# A minibinder against a bacterial URI domain protein

The starting design was a 90-residue minibinder set against a putative bacterial endonuclease containing a URI domain. All structures and binding effects here are model predictions, not experimental findings.

Starting design: QRRLDADGRRLLTKAELEELFADLKKLNAEIEANGSISDEAADAFTKKYKGVSLTNVLKYGEKQGLKKLVQIVYPNIIQKKIEQRKRAAQ

Target: MPKVHGYWVYILSSRSKTLYVGVTNSLVHRVLQHRDGKGSVFTTRYRVARLVHFESFQYIQDAIAREKDWKDWRRERKVALIEKGNPSWSDLAEGWTRGVETPQYDWKRARE

Backbone model:
């Protein structure tokens, strides 16, 4: 019987491909927090808000283990993982927000 | 008649949000039964709610104690669309 996955490990990227790895039980909420500049000091400072990869898990221990793996990997390995599933580095959550043609989702600039 | 938030996204009325959450419950039931949603169900939901304010949806879901439906279903829709895109590129 299939079981619902309630934990996510995710990778955010800036336009210059600075990467951030996180784990959550509320992926949609967490992604929107990062976009609003309320996610972390690091993602706010480096404008790291594009959702470029995620994986789902039934058990939190598996999600934490996967997060630890990604944090221990060299950058090149994370880049290869991202490009395997998302070669264009698209924002996988783009359909969650509008106005991507204008840079109004630059959350630091939205405060101007 | 269409209402928009500050970012130009569709604001749904209470009745429209009730319908969206009924649709989310159906998709969640499909995920629980099959481990995924069908191509047809994902396409229909995406088309019906194109441009909808996700902040509006999340706020309503939180008020109704249905936040988890949004957190489960929306990532599954993204995953299905990724699969569809990969198949179309073959």
């Amino acid at each position: 019987m299939p079981k619902v996955h309630g934990y996510w490990v995710y990778i955010l990227s800036s336009r210059s491909k600075t990467l951030y790895v996180g784990v959550t039980n509320s992926l949609v909420h967490r992604v929107l927090q990062h976009r609003d500049g309320k996610g972390s000091v690091f993602t706010t400072r480096y404008r790291v808000a594009r959702l470029v990869h995620f994986e789902s898990f039934q058990y939190i221990q598996d999600a934490i283990a996967r997060e630890k793996d990604w944090k221990d990997w060299r950058r090149e390995r994370k880049v290869a993982l991202i490009e395997k599933g998302n070669p264009s580095w698209s924002d996988l959550a783009e359909g969650w927000t509008r106005g991507v043609e204008t840079p109004q989702y630059d959350w630091k600039r939205a405060r101007e | 008649q269409r209402r928009l938030d500050a970012d130009g996204r569709r604001l749904l009325t209470k009745a429209e949000l009730e319908e969206l959450f009924a649709d989310l419950k159906k998709l969640n039931a499909e995920i629980e039964a099959n481990g995924s949603i069908s191509d047809e169900a994902a396409d229909a939901f995406t088309k019906k709610y194109k441009g909808v304010s996700l902040t509006n949806v999340l706020k309503y879901g939180e008020k109704q104690g249905l936040k988890k439906l949004v957190q489960i279903v929306y990532p599954n829709i993204i995953q299905k669309k990724i699969e569809q895109r990969k198949r179309a590129a073959q």

The binder's helix 4 supplied most of the interface. Its Tyr74, Pro75, Ile78, Gln79 and Ile82 covered a hydrophobic patch formed by target Trp8, Leu27, Val28, Phe54, Leu92 and Trp96, while its Gln71 hydrogen-bonded to the target backbone. Binder Leu54 and Leu58 joined in from helix 3, with peripheral contacts from Glu32 in helix 1 and Arg9 in a loop. Each variant was made from, and compared with, the best design so far, called the parent sequence.

## The hydrophobic patch and its periphery

With Arg9→Tyr + Pro75→Ile, the binder was predicted to hold the target more loosely. Binder Arg9 had rested on target Thr97, and Pro75 among target Trp8, Leu27, Val28 and Phe54. The variant could not be placed reliably, so its contacts were unknown, and the pair was dropped.

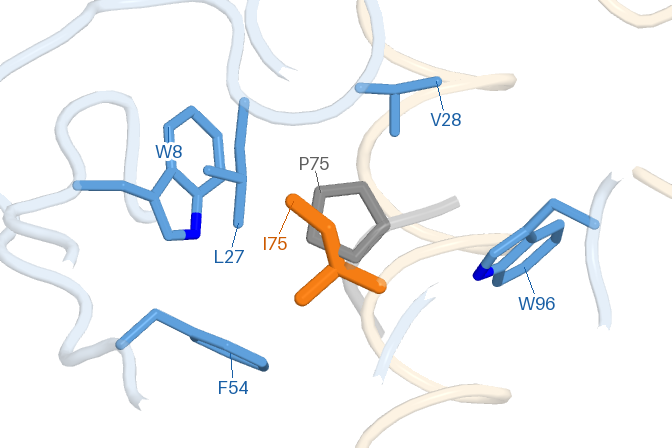
Pro75→Ile near target Trp8, Leu27, Val28, Phe54 and Trp96, with the old side chain gray, the new one orange and target residues blue. The close-ups each come from a single predicted structure, whose polar contacts are dashed; the description keeps to bonds found in a majority of the models.

The Pro75→Ile variant, with Arg9 intact, also looked like a worse binder than the parent sequence in the model, and had no dependable placement. Removing a proline often helps a helix, but isoleucine may have been too bulky here.

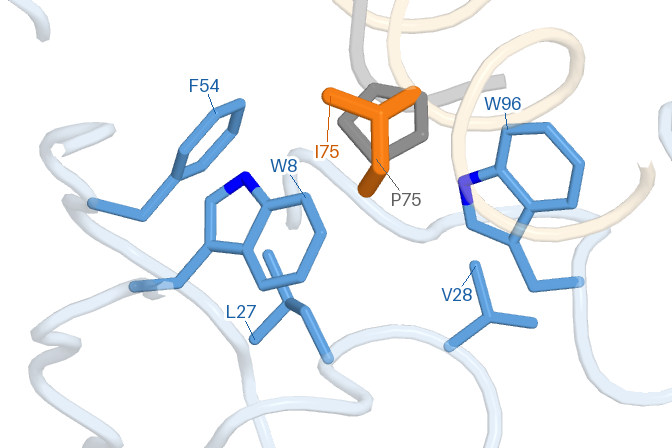
Pro75→Ile among target Trp8, Leu27, Val28, Phe54 and Trp96.

Predicted affinity following Arg9→Phe + Glu32→Ile turned out lower. The original side chains had touched target Thr97 and Val4, respectively. Charged residues often suit the wet rim of an interface, but without a trustworthy complex, neither hydrophobic replacement could be singled out.

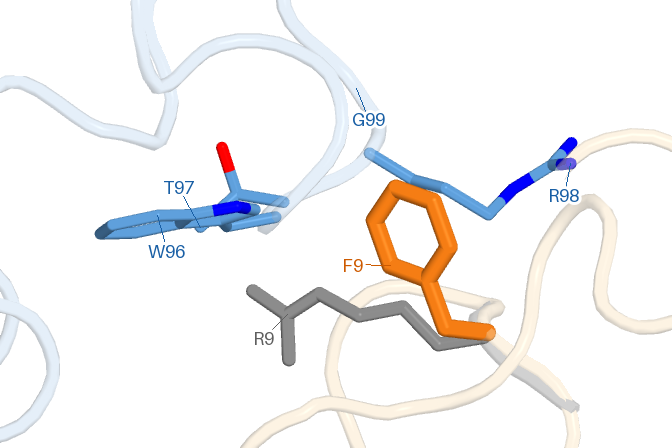
Arg9→Phe, overlaid on the parent's pose, near target Trp96, Thr97 and Arg98.

Gly35→Ala + Leu58→Lys made the design bind worse in the prediction. Binder Gly35, in a loop, had only grazed target Pro2, whereas Leu58 had lain against target Val28. A charge beside that valine was a plausible cost, as was lost loop flexibility, though the variant's position was uncertain.

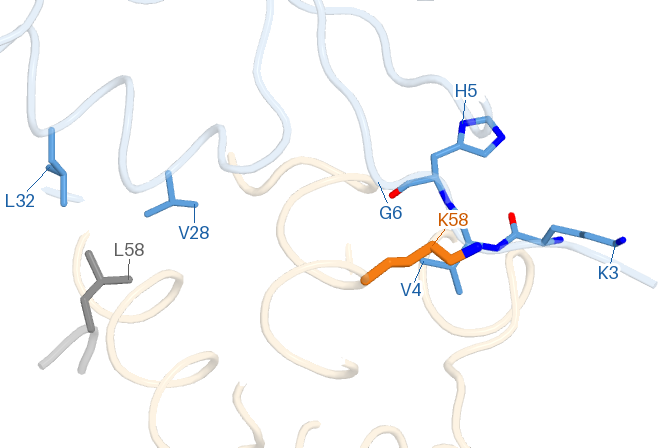
Leu58→Lys, overlaid on the parent's pose, near target Val4, Val28 and Leu32.

Had Asp7→Ile + Gln79→Met been adopted, the target would have been held about equally tightly, according to the model. Binder Asp7 had scarcely reached target Gln104, while Ile7 lay against target Gly99 and Val100. Met79 kept glutamine's contact with target Phe54 and added Trp8 and Ser56. Elsewhere, binder Pro75 gained target Trp96, but binder Arg9 and Leu54 lost target Thr97 and Leu32, respectively. Gains and losses may have cancelled, and the parent sequence was retained.

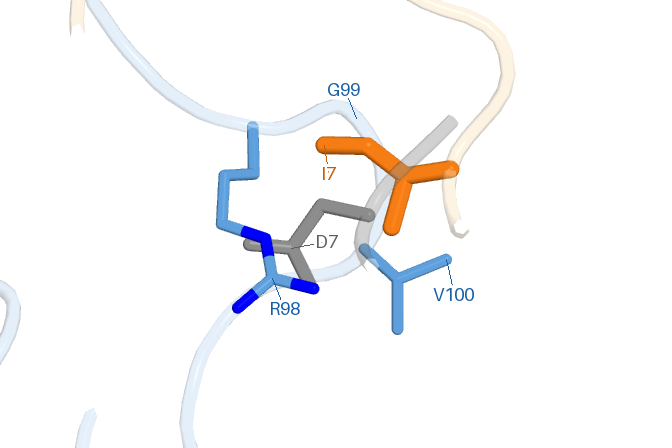
Asp7→Ile beside target Arg98, Gly99 and Val100.

With Ala33→Leu + Ile82→Thr, the binder was expected to grip more loosely. Binder Ala33, in helix 1, had brushed target Pro2, and Ile82 had leaned on target Leu92. A smaller, polar threonine would probably cover that leucine less well, but no reliable arrangement emerged, and the replacements were not separated.

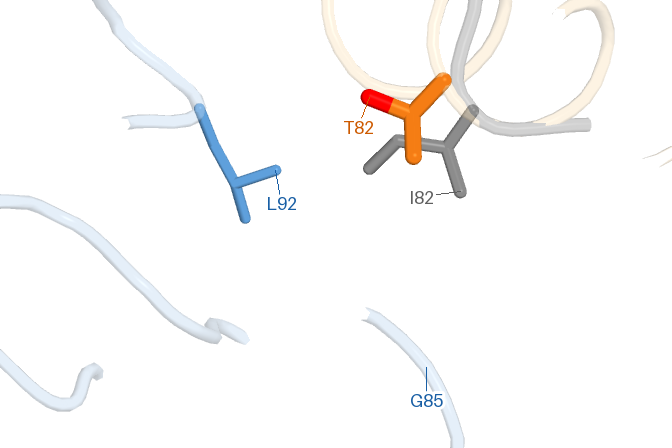
Ile82→Thr, overlaid on the parent's pose, near target Gly85 and Leu92.

## Along helix 4

The Gln71→Lys variant looked like a worse binder than the parent sequence in the prediction. Glutamine had touched target Ser26 and hydrogen-bonded to the backbone of target Leu27 and Val28, at the start of a helix. Backbone NH groups are typically exposed at such sites, and lysine's charged side chain cannot accept their hydrogen bonds. This may explain why the variant found no convincing fit.

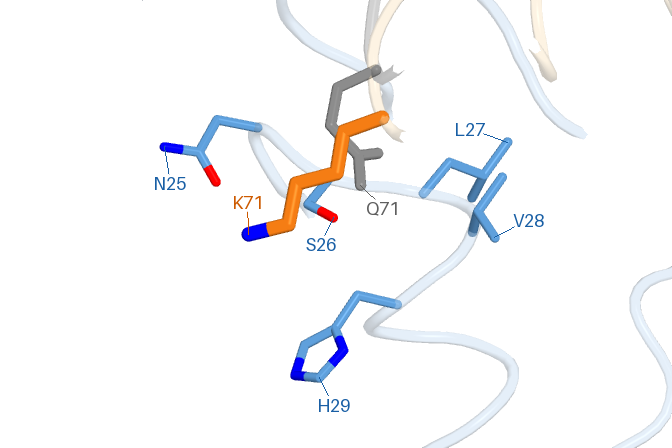
Gln71→Lys beside target Ser26, Leu27, Val28 and His29.

Computed affinity following Arg9→Gln + Ile72→Leu came out lower. Binder Arg9 had contacted target Thr97, and Ile72 target Val4. The variant's placement was unresolved, so contacts offered no explanation. The starting design remained the parent sequence.

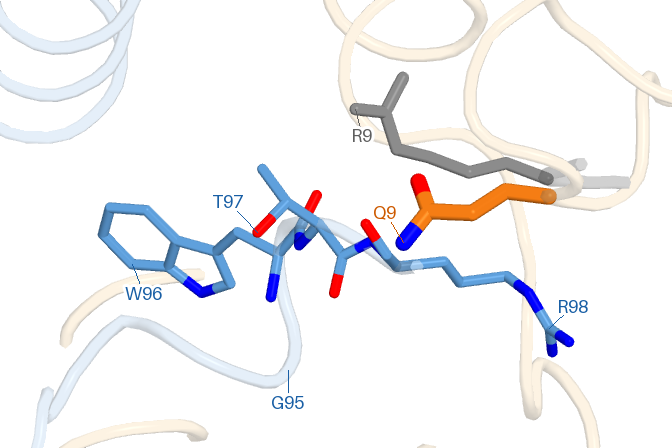
Arg9→Gln, overlaid on the parent's pose, near target Trp96, Thr97 and Arg98.

Pro75→Val + Ile78→Val made the design bind far better in the model, and this became the parent sequence. Binder Val75 kept target Trp8, Leu27 and Phe54 and exchanged Val28 for Trp96. Val78 touched target Phe54, Leu92 and Trp96, just as isoleucine had. Valine at 75 may have relieved proline's strain on the helix without isoleucine's bulk, although the gain could be credited only to the pair.

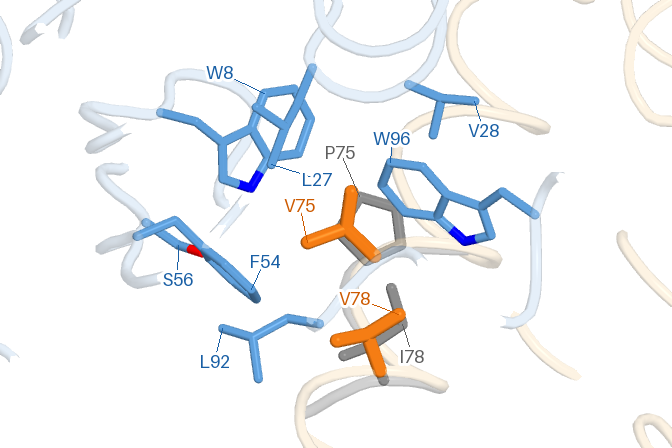
Pro75→Val + Ile78→Val against target Trp8, Leu27, Phe54, Leu92 and Trp96.

Had Gln71→Val been adopted, the predicted hold on the target would have been far weaker. In this parent, binder Gln71 touched target Trp8, Ser26 and Val28 and hydrogen-bonded to the backbone of Leu27, Val28 and His29. Valine's side chain cannot form such bonds, a likely reason that the variant could not be positioned with confidence.

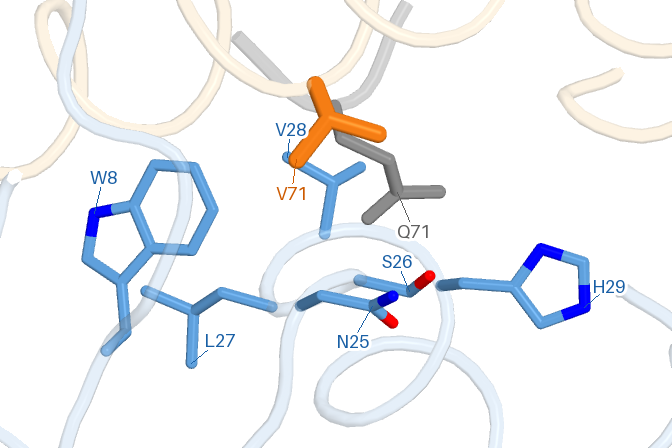
Gln71→Val near target Trp8, Ser26, Leu27, Val28 and His29.

With Arg2→Pro + Gln71→Asn, the binder was predicted to bind more tightly, and both replacements were carried forward. Binder Arg2 had skimmed target Val100, and Pro2 made no lasting contact. Asn71 preserved glutamine's packing and its bonds to the backbone of target Leu27 and Val28, though not His29. Binder Arg9 gained a hydrogen bond to the backbone of target Thr97, and binder Leu58 reached target His29. The shorter amide may have seated the helix better, or proline may have steadied the loop.

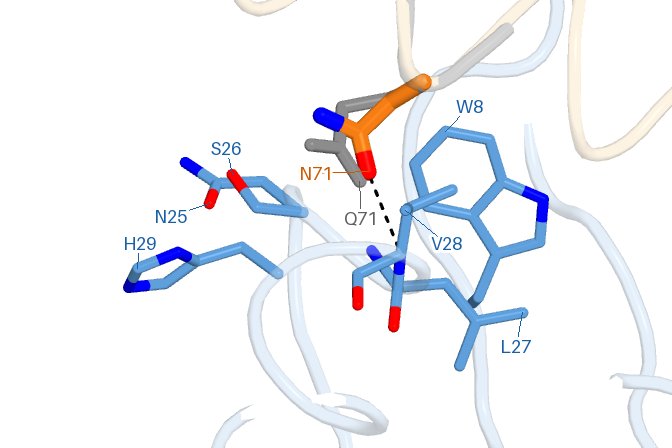
Gln71→Asn near target Trp8, Ser26, Leu27, Val28 and His29.

The Val78→Leu variant looked like a better binder than the parent sequence in the model, and took its place. Both side chains contacted target Phe54, Leu92 and Trp96. Leucine reaches farther and favors helices more than valine does, so it may have filled the same site more snugly while stabilizing helix 4.

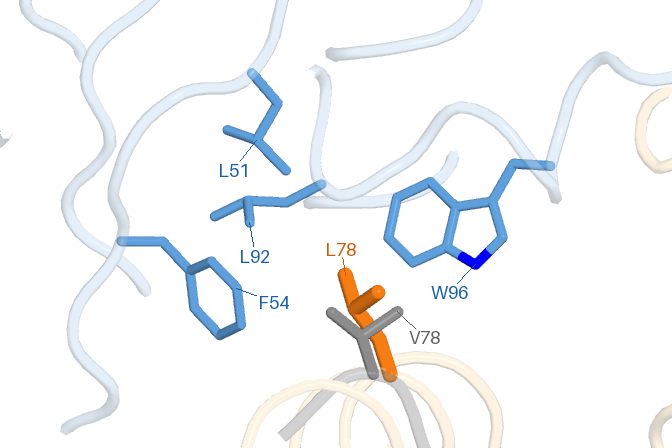
Val78→Leu among target Leu51, Phe54, Leu92 and Trp96.

## The binder's N-terminal loop

Predicted affinity following Leu4→Arg turned out lower. Binder Leu4 had rested on target Val100, whereas arginine found no steady partner. That valine also lost its backbone hydrogen bond with binder Gly8 and its contact with binder Arg10, although binder Ile72 gained target Val4. Leucine, which was retained, seemed to hold the two loops together through hydrophobic packing.

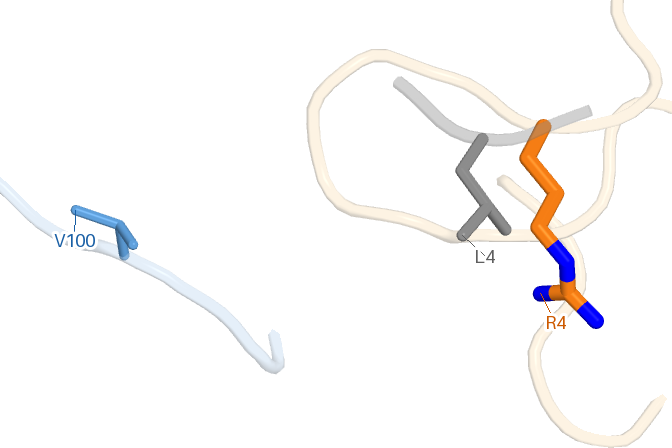
Leu4→Arg beside target Val100.

## Helices 3 and 4 around target Val28 and Trp96

Asn71→Tyr made the design bind far worse in the prediction. Tyrosine touched target Ser26, Val28 and His29, but gave up Trp8 and the backbone hydrogen bonds to Leu27 and Val28. Binder Leu58 also parted from target Val28 and His29, and binder Lys67 from His29. The large ring apparently displaced its neighbors while failing to do the amide's job.

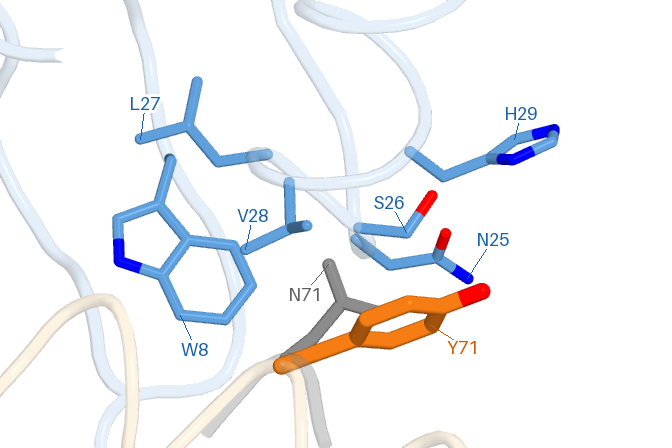
Asn71→Tyr near target Trp8, Ser26, Leu27, Val28 and His29.

Had Leu78→Ile been adopted, the target would have been held far more weakly, by the model's estimate. The contacts did not explain this: isoleucine still met target Phe54, Leu92 and Trp96, binder Asn71 gained a hydrogen bond to target Ser26, and binder Tyr74 gained contact with target Trp96. Isoleucine and valine both branch next to the backbone, and both fared worse than leucine, suggesting that this shape suited the site less well.

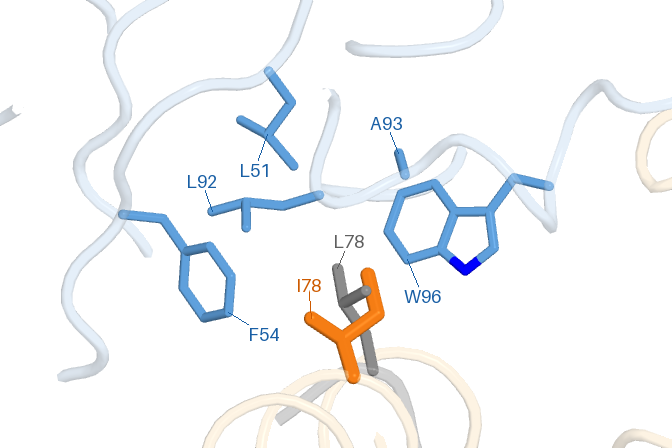
Leu78→Ile among target Leu51, Phe54, Leu92, Ala93 and Trp96.

With Asn34→His + Leu54→Glu, the binder was predicted to bind more loosely, and the parent sequence stood. Binder Asn34, in helix 1, had just reached target Pro2, while His34 had no stable contact. Leu54 had nestled against target Val28, Leu32 and Trp96. Glu54 kept only Trp96 and hydrogen-bonded to the backbone and side chain of target Thr97.

The binder also shifted. Its Asp5 and Asp7 met target Val100 and its Ile72 met target Val4, but its Leu4 left Val100, and its Gly8 and Arg9 lost their bonds to the target backbone. The new polar contacts probably did not repay the lost packing and the disturbed loop.

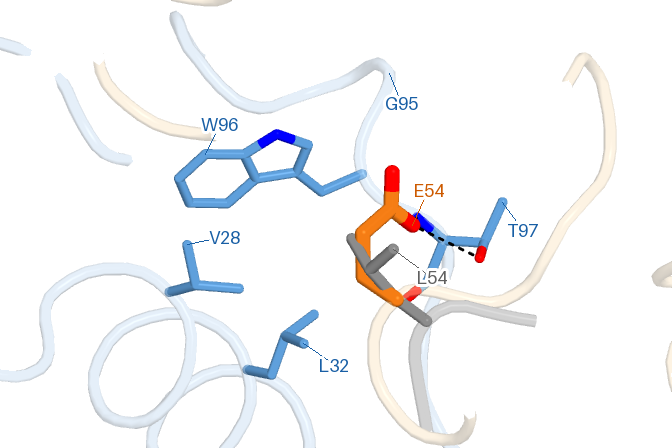
Leu54→Glu, with the old binder overlaid on the new pose, near target Val28, Leu32, Trp96 and Thr97.

## The whole interface

The best design carried Arg2→Pro + Gln71→Asn + Pro75→Val + Ile78→Leu. It was predicted to bind far better than the starting design, through a confidently modelled interface.

Final design: QPRLDADGRRLLTKAELEELFADLKKLNAEIEANGSISDEAADAFTKKYKGVSLTNVLKYGEKQGLKKLVNIVYVNILQKKIEQRKRAAQ

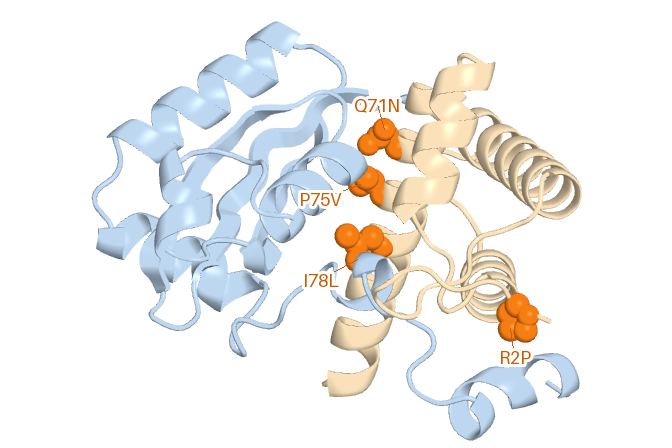
The final complex, with the target pale blue, the binder pale orange and side chains that differ from the start as orange spheres.

The predictions favored a helix presenting an amide at binder position 71 to the backbone of target Leu27 and Val28, followed by well-fitted hydrophobic side chains. These were a compact valine at 75, against target Trp8, Leu27, Phe54 and Trp96, and leucine at 78, against target Phe54, Leu92 and Trp96. Binder Leu54, Leu58 and Ile82 extended this nonpolar surface, while Leu4, Gly8, Arg9 and Arg10 engaged the target loop from Thr97 to Val100.

The predictions disfavored lysine, valine or tyrosine at 71, isoleucine at 75 in the starting design, isoleucine or valine in place of Leu78, and arginine at 4. Polar or charged residues at 54, 58 and 82 also appeared best avoided, though that evidence came only from paired replacements.